# Fitting a nanobody to the bacterial toxin RelE

This site on the addiction module toxin RelE mixes nonpolar side chains and strand backbone with many charged groups, mostly acidic. A binder has to cover the oily surface without cutting polar groups off from water and leaving them unpaired.

Target sequence: MPKIPVVFYRESDGTAPVLDWLDALPAKAQDKCRIKIERLYELGHELRRPEADLLRDGIYELRIGLQGMNYRILYFFHGRTAAVLAHGLVKERVVPSREIELALTRKRRFEQDPERHTYEET

Starting nanobody: QLQLVESGGGLVQAGGSMRLSCAASGSSSIYFMGWHRQAPGKQRELVAAIFYRLTFYDDSVKGRFTISRDNTKNTVYLQMNSLKVEDTAVYYCARIKLTSGGALYYWGQGTQVTVSS

In silico complex, binder last:
């Protein structure tokens, strides 16, 4: 299967919400998230339950469980060319609609100007 | 105009090591950088990729190859250890830029790596 790039969404001011969220996690959680992001890179559109699922409107959740915590990274695809990590959260029961709406807003901004909204380390 | 120049290839005995370099000029932005290889009669395949703090490796090279970058030189490297005859290929540096029309791939001209038994 073709591997596709995994990229981080960035805001217009250059901040990257998922990277900032990851940096705030305990080290073990960061490592587990990295492993699951690698799985997304390896499988792309073929990553399915139990590791990932479609929520709605093209927003997917990447599932990372660790020590009773339910971490989620919301992502979307840019055509067949990339997976874009849009939002990180800790889920208690369900992913609240407002979290999905935030990811959707970021998706719309990204699609309008992918270069401006792709995180780059200079 | 983005240009990519690979270097460091050559002939090496199995079990040996080699480091490839890919220098970029004409653009300072790096979205996603990768190494691909193409063995005779085979399709070009991704070997390793790097973006931010994330690195990705094909299963066939995990533990033997290491991708890294030096942003001050706009250069990406592929350190290849414990080389096998199966690693013989032309190695290509690639960069990917995401646009509203999709991904644009920029390729170097390639560098030959030959592993002899």
């Amino acid at each position: 299967m073709p591997k596709i790039p995994v990229v981080f969404y960035r805001e217009s001011d250059g901040t990257a919400p998922v990277l900032d969220w990851l940096d705030a996690l305990p080290a073990k959680a960061q490592d587990k998230c990295r492993i699951k992001i690698e799985r997304l890179y390896e499988l792309g559109h073929e990553l399915r339950r139990p590791e990932a699922d479609l929520l709605r409107d093209g927003i997917y959740e990447l599932r990372i469980g660790l020590q009773g915590m339910n971490y989620r990274i919301l992502y979307f695809f840019h055509g067949r060319t990339a997976a874009v990590l849009a939002h990180g959260l800790v889920k208690e029961r369900v992913v609240p609609s407002r979290e999905i709406e935030l990811a959707l807003t970021r998706k719309r901004r990204f699609e309008q100007d992918p270069e401006r909204h792709t995180y780059e380390e200079t | 105009q983005l240009q990519l120049v690979e270097s460091g290839g050559g002939l090496v005995q199995a079990g040996g090591s080699m480091r490839l370099s890919c220098a970029a000029s004409g653009s300072s932005s790096i979205y996603f950088m990768g190494w691909h290889r193409q063995a005779p009669g085979k399709q070009r395949e991704l070997v390793a990729a790097i973006f931010y703090r994330l690195t990705f490796y094909d299963d066939s090279v995990k533990g033997r190859f290491t991708i890294s970058r030096d942003n001050t030189k706009n250069t990406v490297y592929l350190q290849m250890n414990s080389l096998k005859v199966e690693d013989t290929a032309v190695y290509y540096c690639a960069r990917i830029k995401l646009t509203s029309g999709g991904a644009l791939y920029y390729w170097g001209q390639g560098t030959q790596v030959t592993v002899s038994s």

All structures and outcomes here are computed, and none has been checked by experiment. Residues are numbered sequentially along each chain, without an antibody scheme. Each design is compared with the parent sequence, meaning the best one so far.

## Y to V at position 52

Problem: Does Y to V at position 52 give a stronger or weaker binder?

Solution: Stronger, by prediction, and the replacement is kept. This CDR2 tyrosine lies against target L19, Y119 and E121, while valine at first retains only Y119. Contact count does not explain the gain, though the smaller side chain may let nearby CDR1 settle differently, since binder Y31 and F32 change partners.

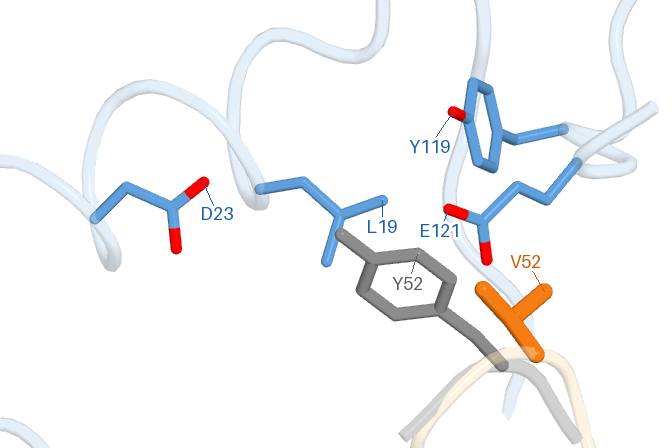
Y to V at position 52, with the old side chain gray, the new one orange, and target L19, D23, Y119 and E121 blue. Only one of the repeated predictions is pictured each time, with dashes for its possible hydrogen bonds; the discussion ignores those that don't recur across predictions.

## S to I at position 100

Problem: If only improved binders merit making, does S to I at position 100 qualify?

Solution: It qualifies; predicted binding goes up, and isoleucine joins the parent sequence. Both residues rest on target P114 from CDR3, but a larger hydrocarbon probably suits proline's nonpolar ring better than a hydroxyl does.

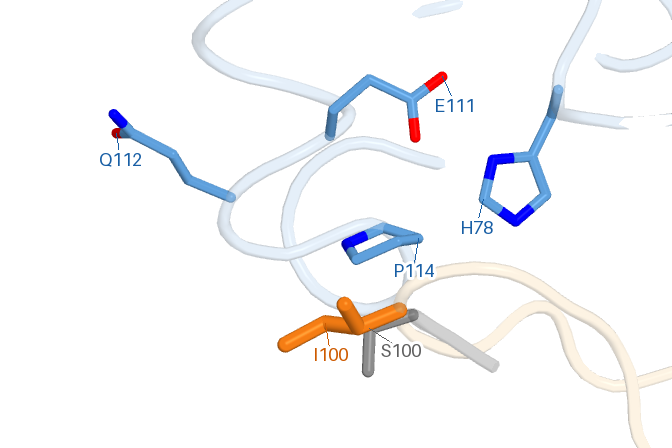
S to I at position 100, with target H78, E111, Q112 and P114.

## F to Y at position 32 and F to E at position 56

Problem: Is F to Y at position 32, with F to E at position 56, an upgrade?

Solution: No, a large predicted downgrade. In the parent sequence, F32 in CDR1 touches target P5, and F56 in CDR2 covers target I37, E38 and Y41. Neither new residue holds a contact. Exchanging a ring for an acid near target E38 is plausibly costly, but the two effects cannot be separated.

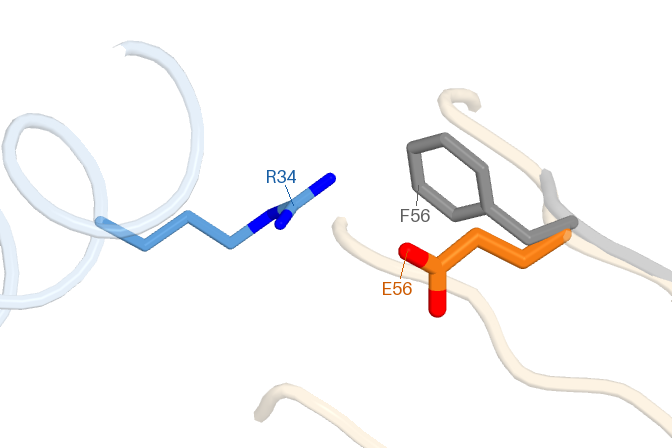
F to E at position 56, with the old binder laid onto the new pose and target R34 drawn.

## G to N at position 101

Problem: What does G to N at position 101 do to binding?

Solution: It weakens predicted binding. The CDR3 glycine grazes target H78, whereas asparagine finds no lasting partner. Binder L98 and G102 also lose their hold on that histidine, suggesting that the loop relies on glycine's flexibility.

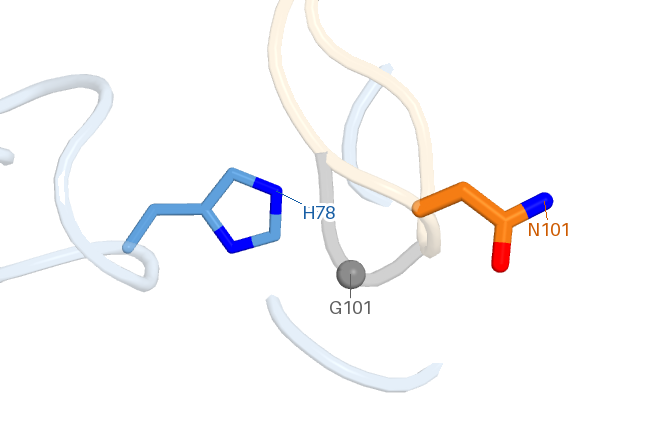
G to N at position 101, with target H78.

## S to L at position 29

Problem: Is the design with S to L at position 29 stronger or weaker than its parent?

Solution: Neither; it is modelled as about on par, so serine stays. CDR1 gives up a hydrogen bond to target E120 and gains packing against target E115, changes that may roughly cancel.

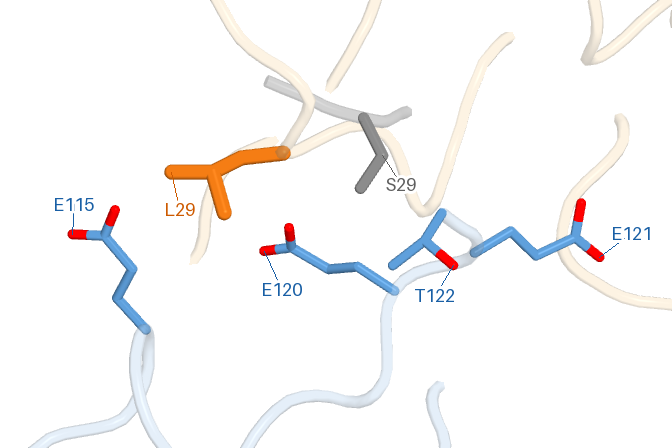
S to L at position 29, with target E115, E120, E121 and T122.

## T to H at position 99

Problem: On a budget reserved for better binders, does T to H at position 99 qualify?

Solution: It doesn't; computed binding goes down. Either CDR3 residue makes a backbone hydrogen bond to target H78, but with histidine, binder L98 no longer packs there. The bulkier ring may disturb its neighbour.

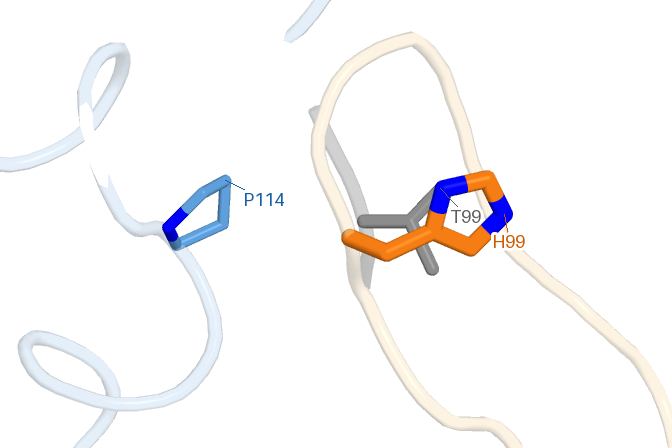
T to H at position 99, with target P114.

## Y to A at position 57 and G to H at position 102

Problem: Is Y to A at position 57, with G to H at position 102, an upgrade?

Solution: No, a predicted downgrade. Position 57 in CDR2 has no stable target contact either way, and position 102 in CDR3 keeps its backbone hydrogen bond to target H78. Elsewhere, binder D58 pairs with target K3, while binder D59 nears the like-charged target E42. Neither replacement can be singled out.

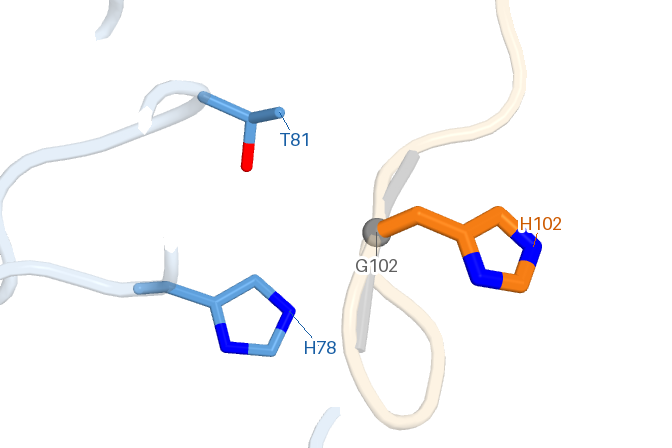
G to H at position 102, with target H78 and T81.

## I to S at position 96

Problem: How does I to S at position 96 affect binding?

Solution: It greatly weakens predicted binding. This CDR3 isoleucine only brushes target P5 and T81, yet with serine the nanobody cannot be placed reliably. Its nonpolar bulk may support the loop's shape.

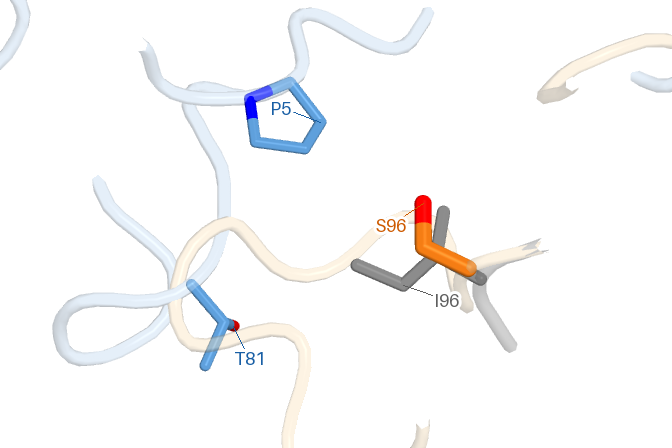
I to S at position 96, laid onto the parent's pose, with target P5 and T81.

## L to G at position 98

Problem: Does L to G at position 98 make the binder stronger or weaker?

Solution: Far weaker, by prediction. Leucine reaches from CDR3 to target V7, H78 and A82, and with glycine no dependable binding arrangement emerges. Removing the side chain probably uncovers this largely nonpolar patch and loosens the loop.

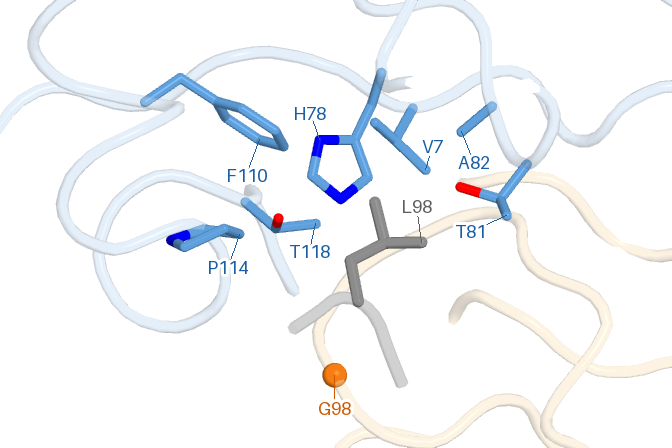
L to G at position 98, laid onto the parent's pose, with target residues including V7, H78 and A82.

## T to I at position 99

Problem: If only gains count, does T to I at position 99 qualify?

Solution: It doesn't; predicted binding is flat, and threonine stays. The backbone hydrogen bond to target H78 persists. Isoleucine branches next to the backbone as threonine does, which may explain why it is tolerated better than histidine.

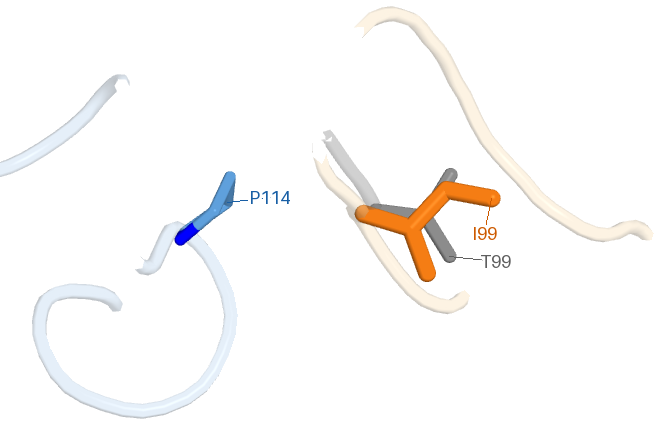
T to I at position 99, with target P114.

## V to Y at position 52 and K to R at position 97

Problem: Is V to Y at position 52, with K to R at position 97, an upgrade?

Solution: No, a computed downgrade. Tyrosine meets target F8, Y119 and E121, just as valine now does. In CDR3, arginine still touches target E115 but loses lysine's salt bridge to it. The result agrees with the earlier preference for valine, leaving arginine's share uncertain.

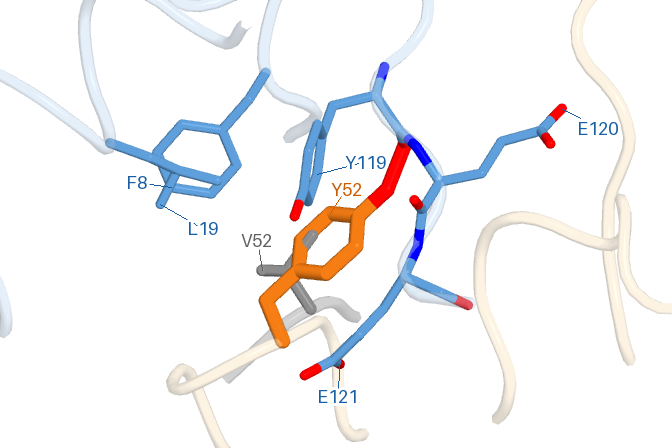
V to Y at position 52, with target F8, L19, Y119, E120 and E121.

## G to A at position 102

Problem: What does G to A at position 102 do to binding?

Solution: It weakens modelled binding. The backbone hydrogen bond to target H78 survives, so the contacts offer no explanation. Even a methyl group may strain this part of CDR3.

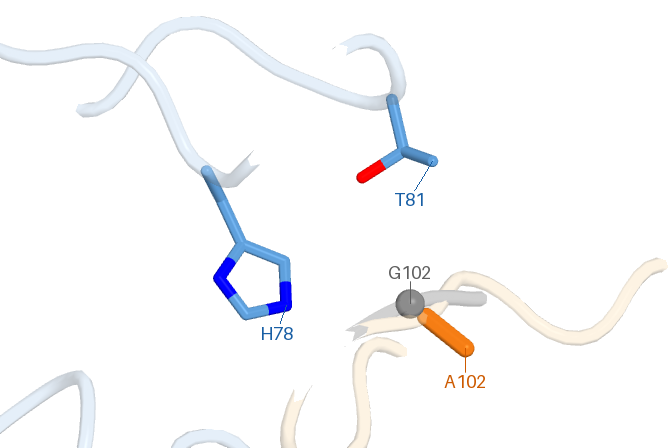
G to A at position 102, with target H78 and T81.

## D to Y at position 58

Problem: Is the binder stronger or weaker with D to Y at position 58?

Solution: It is predicted to be weaker. This CDR2 aspartate only skims target K3 in the parent sequence, though the two form a salt bridge in several other designs. Tyrosine makes no consistent contact, so lost charge attraction is a plausible cause.

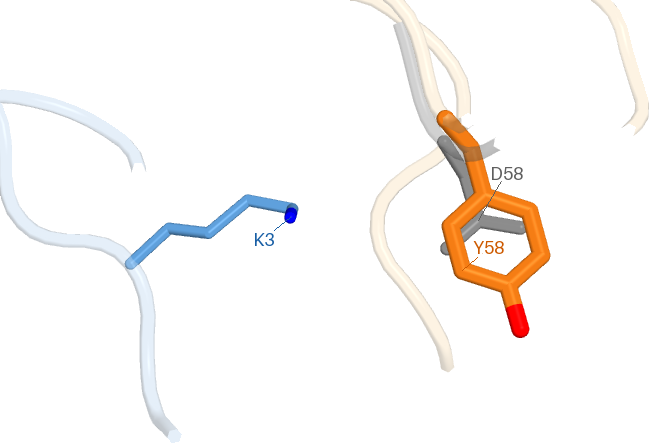
D to Y at position 58, with target K3.

## F to Y at position 51 and L to I at position 98

Problem: Does F to Y at position 51, with L to I at position 98, qualify as a gain?

Solution: It qualifies; predicted binding rises, and both enter the parent sequence. In CDR2, phenylalanine touches target V6 and Y41, whereas tyrosine lies along target V6, V7 and F8 and hydrogen bonds to the backbones of target F8 and Y119. Isoleucine trades leucine's packing on target V7, H78 and A82 for lighter contact over a wider patch. The hydrogen bonds may drive the gain, but this design isolates neither replacement.

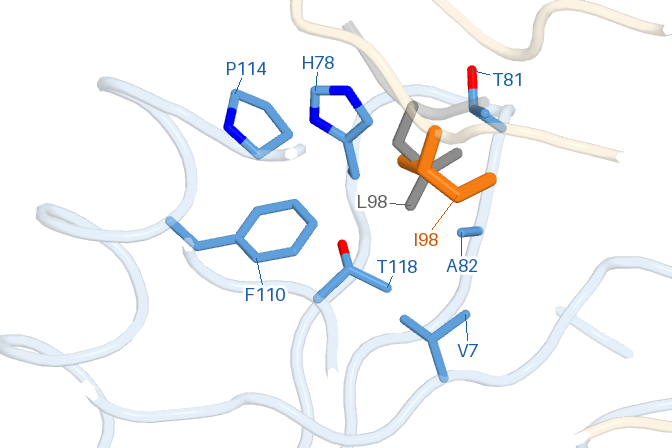
L to I at position 98, with target residues including V7, H78, A82 and F110.

## R to S at position 95

Problem: Is R to S at position 95 an upgrade?

Solution: No, more of a predicted sidegrade, so arginine stays. Neither residue engages the target steadily from the base of CDR3, which probably explains the tolerance.

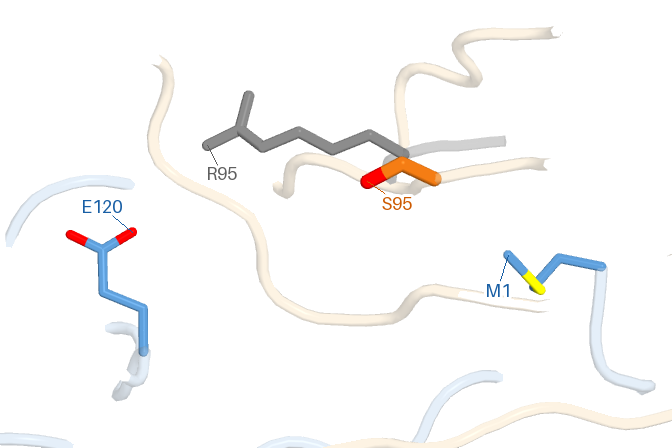
R to S at position 95, with target M1 and E120.

## Y to A at position 51

Problem: What does Y to A at position 51 do to binding?

Solution: It weakens predicted binding, so tyrosine stays. Alanine just reaches target V6, losing the strand packing and the hydrogen bonds to target F8 and Y119. This supports a role for tyrosine without separating ring from hydroxyl.

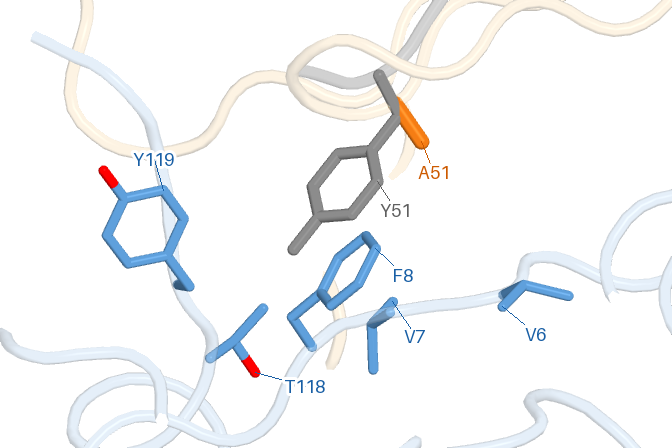
Y to A at position 51, with target V6, V7, F8, T118 and Y119.

## What this target wants from a binder

The best design combines F to Y at position 51, Y to V at position 52, L to I at position 98 and S to I at position 100. Its predicted binding is far better than the starting nanobody's, and its interface is modelled with confidence.

Final sequence: QLQLVESGGGLVQAGGSMRLSCAASGSSSIYFMGWHRQAPGKQRELVAAIYVRLTFYDDSVKGRFTISRDNTKNTVYLQMNSLKVEDTAVYYCARIKITIGGALYYWGQGTQVTVSS

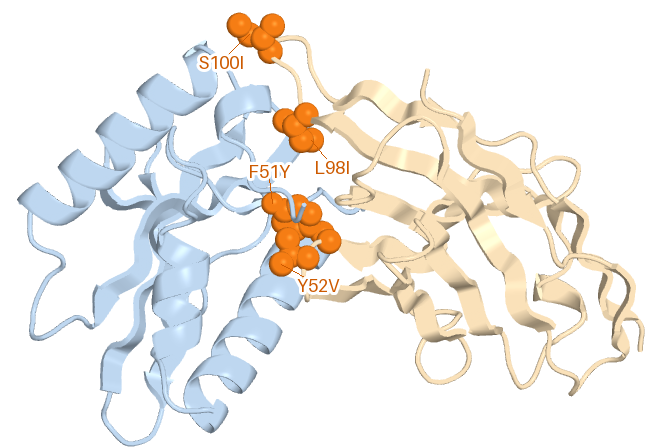
The final complex, with the target pale blue, the binder pale orange, and side chains that differ from the start as orange spheres.

In the binder's CDR2, the predictions favor Y51 to pack along the target strand and bond to its backbone, a compact V52, and aromatic F56 against target E38 and Y41. Around these, binder R53, D58, K62 and R69 pair with target D23, K3, E42 and E121 respectively, though only D58 is tested.

In CDR3, they favor nonpolar bulk at positions 96 and 98, isoleucine at 100 against target P114, threonine or isoleucine at 99, and glycines at 101 and 102 near target H78. They argue against cutting back binder side chains 51, 96 or 98, enlarging those glycines, placing histidine at 99 or tyrosine at 58, or combining tyrosine at 32 with glutamate at 56.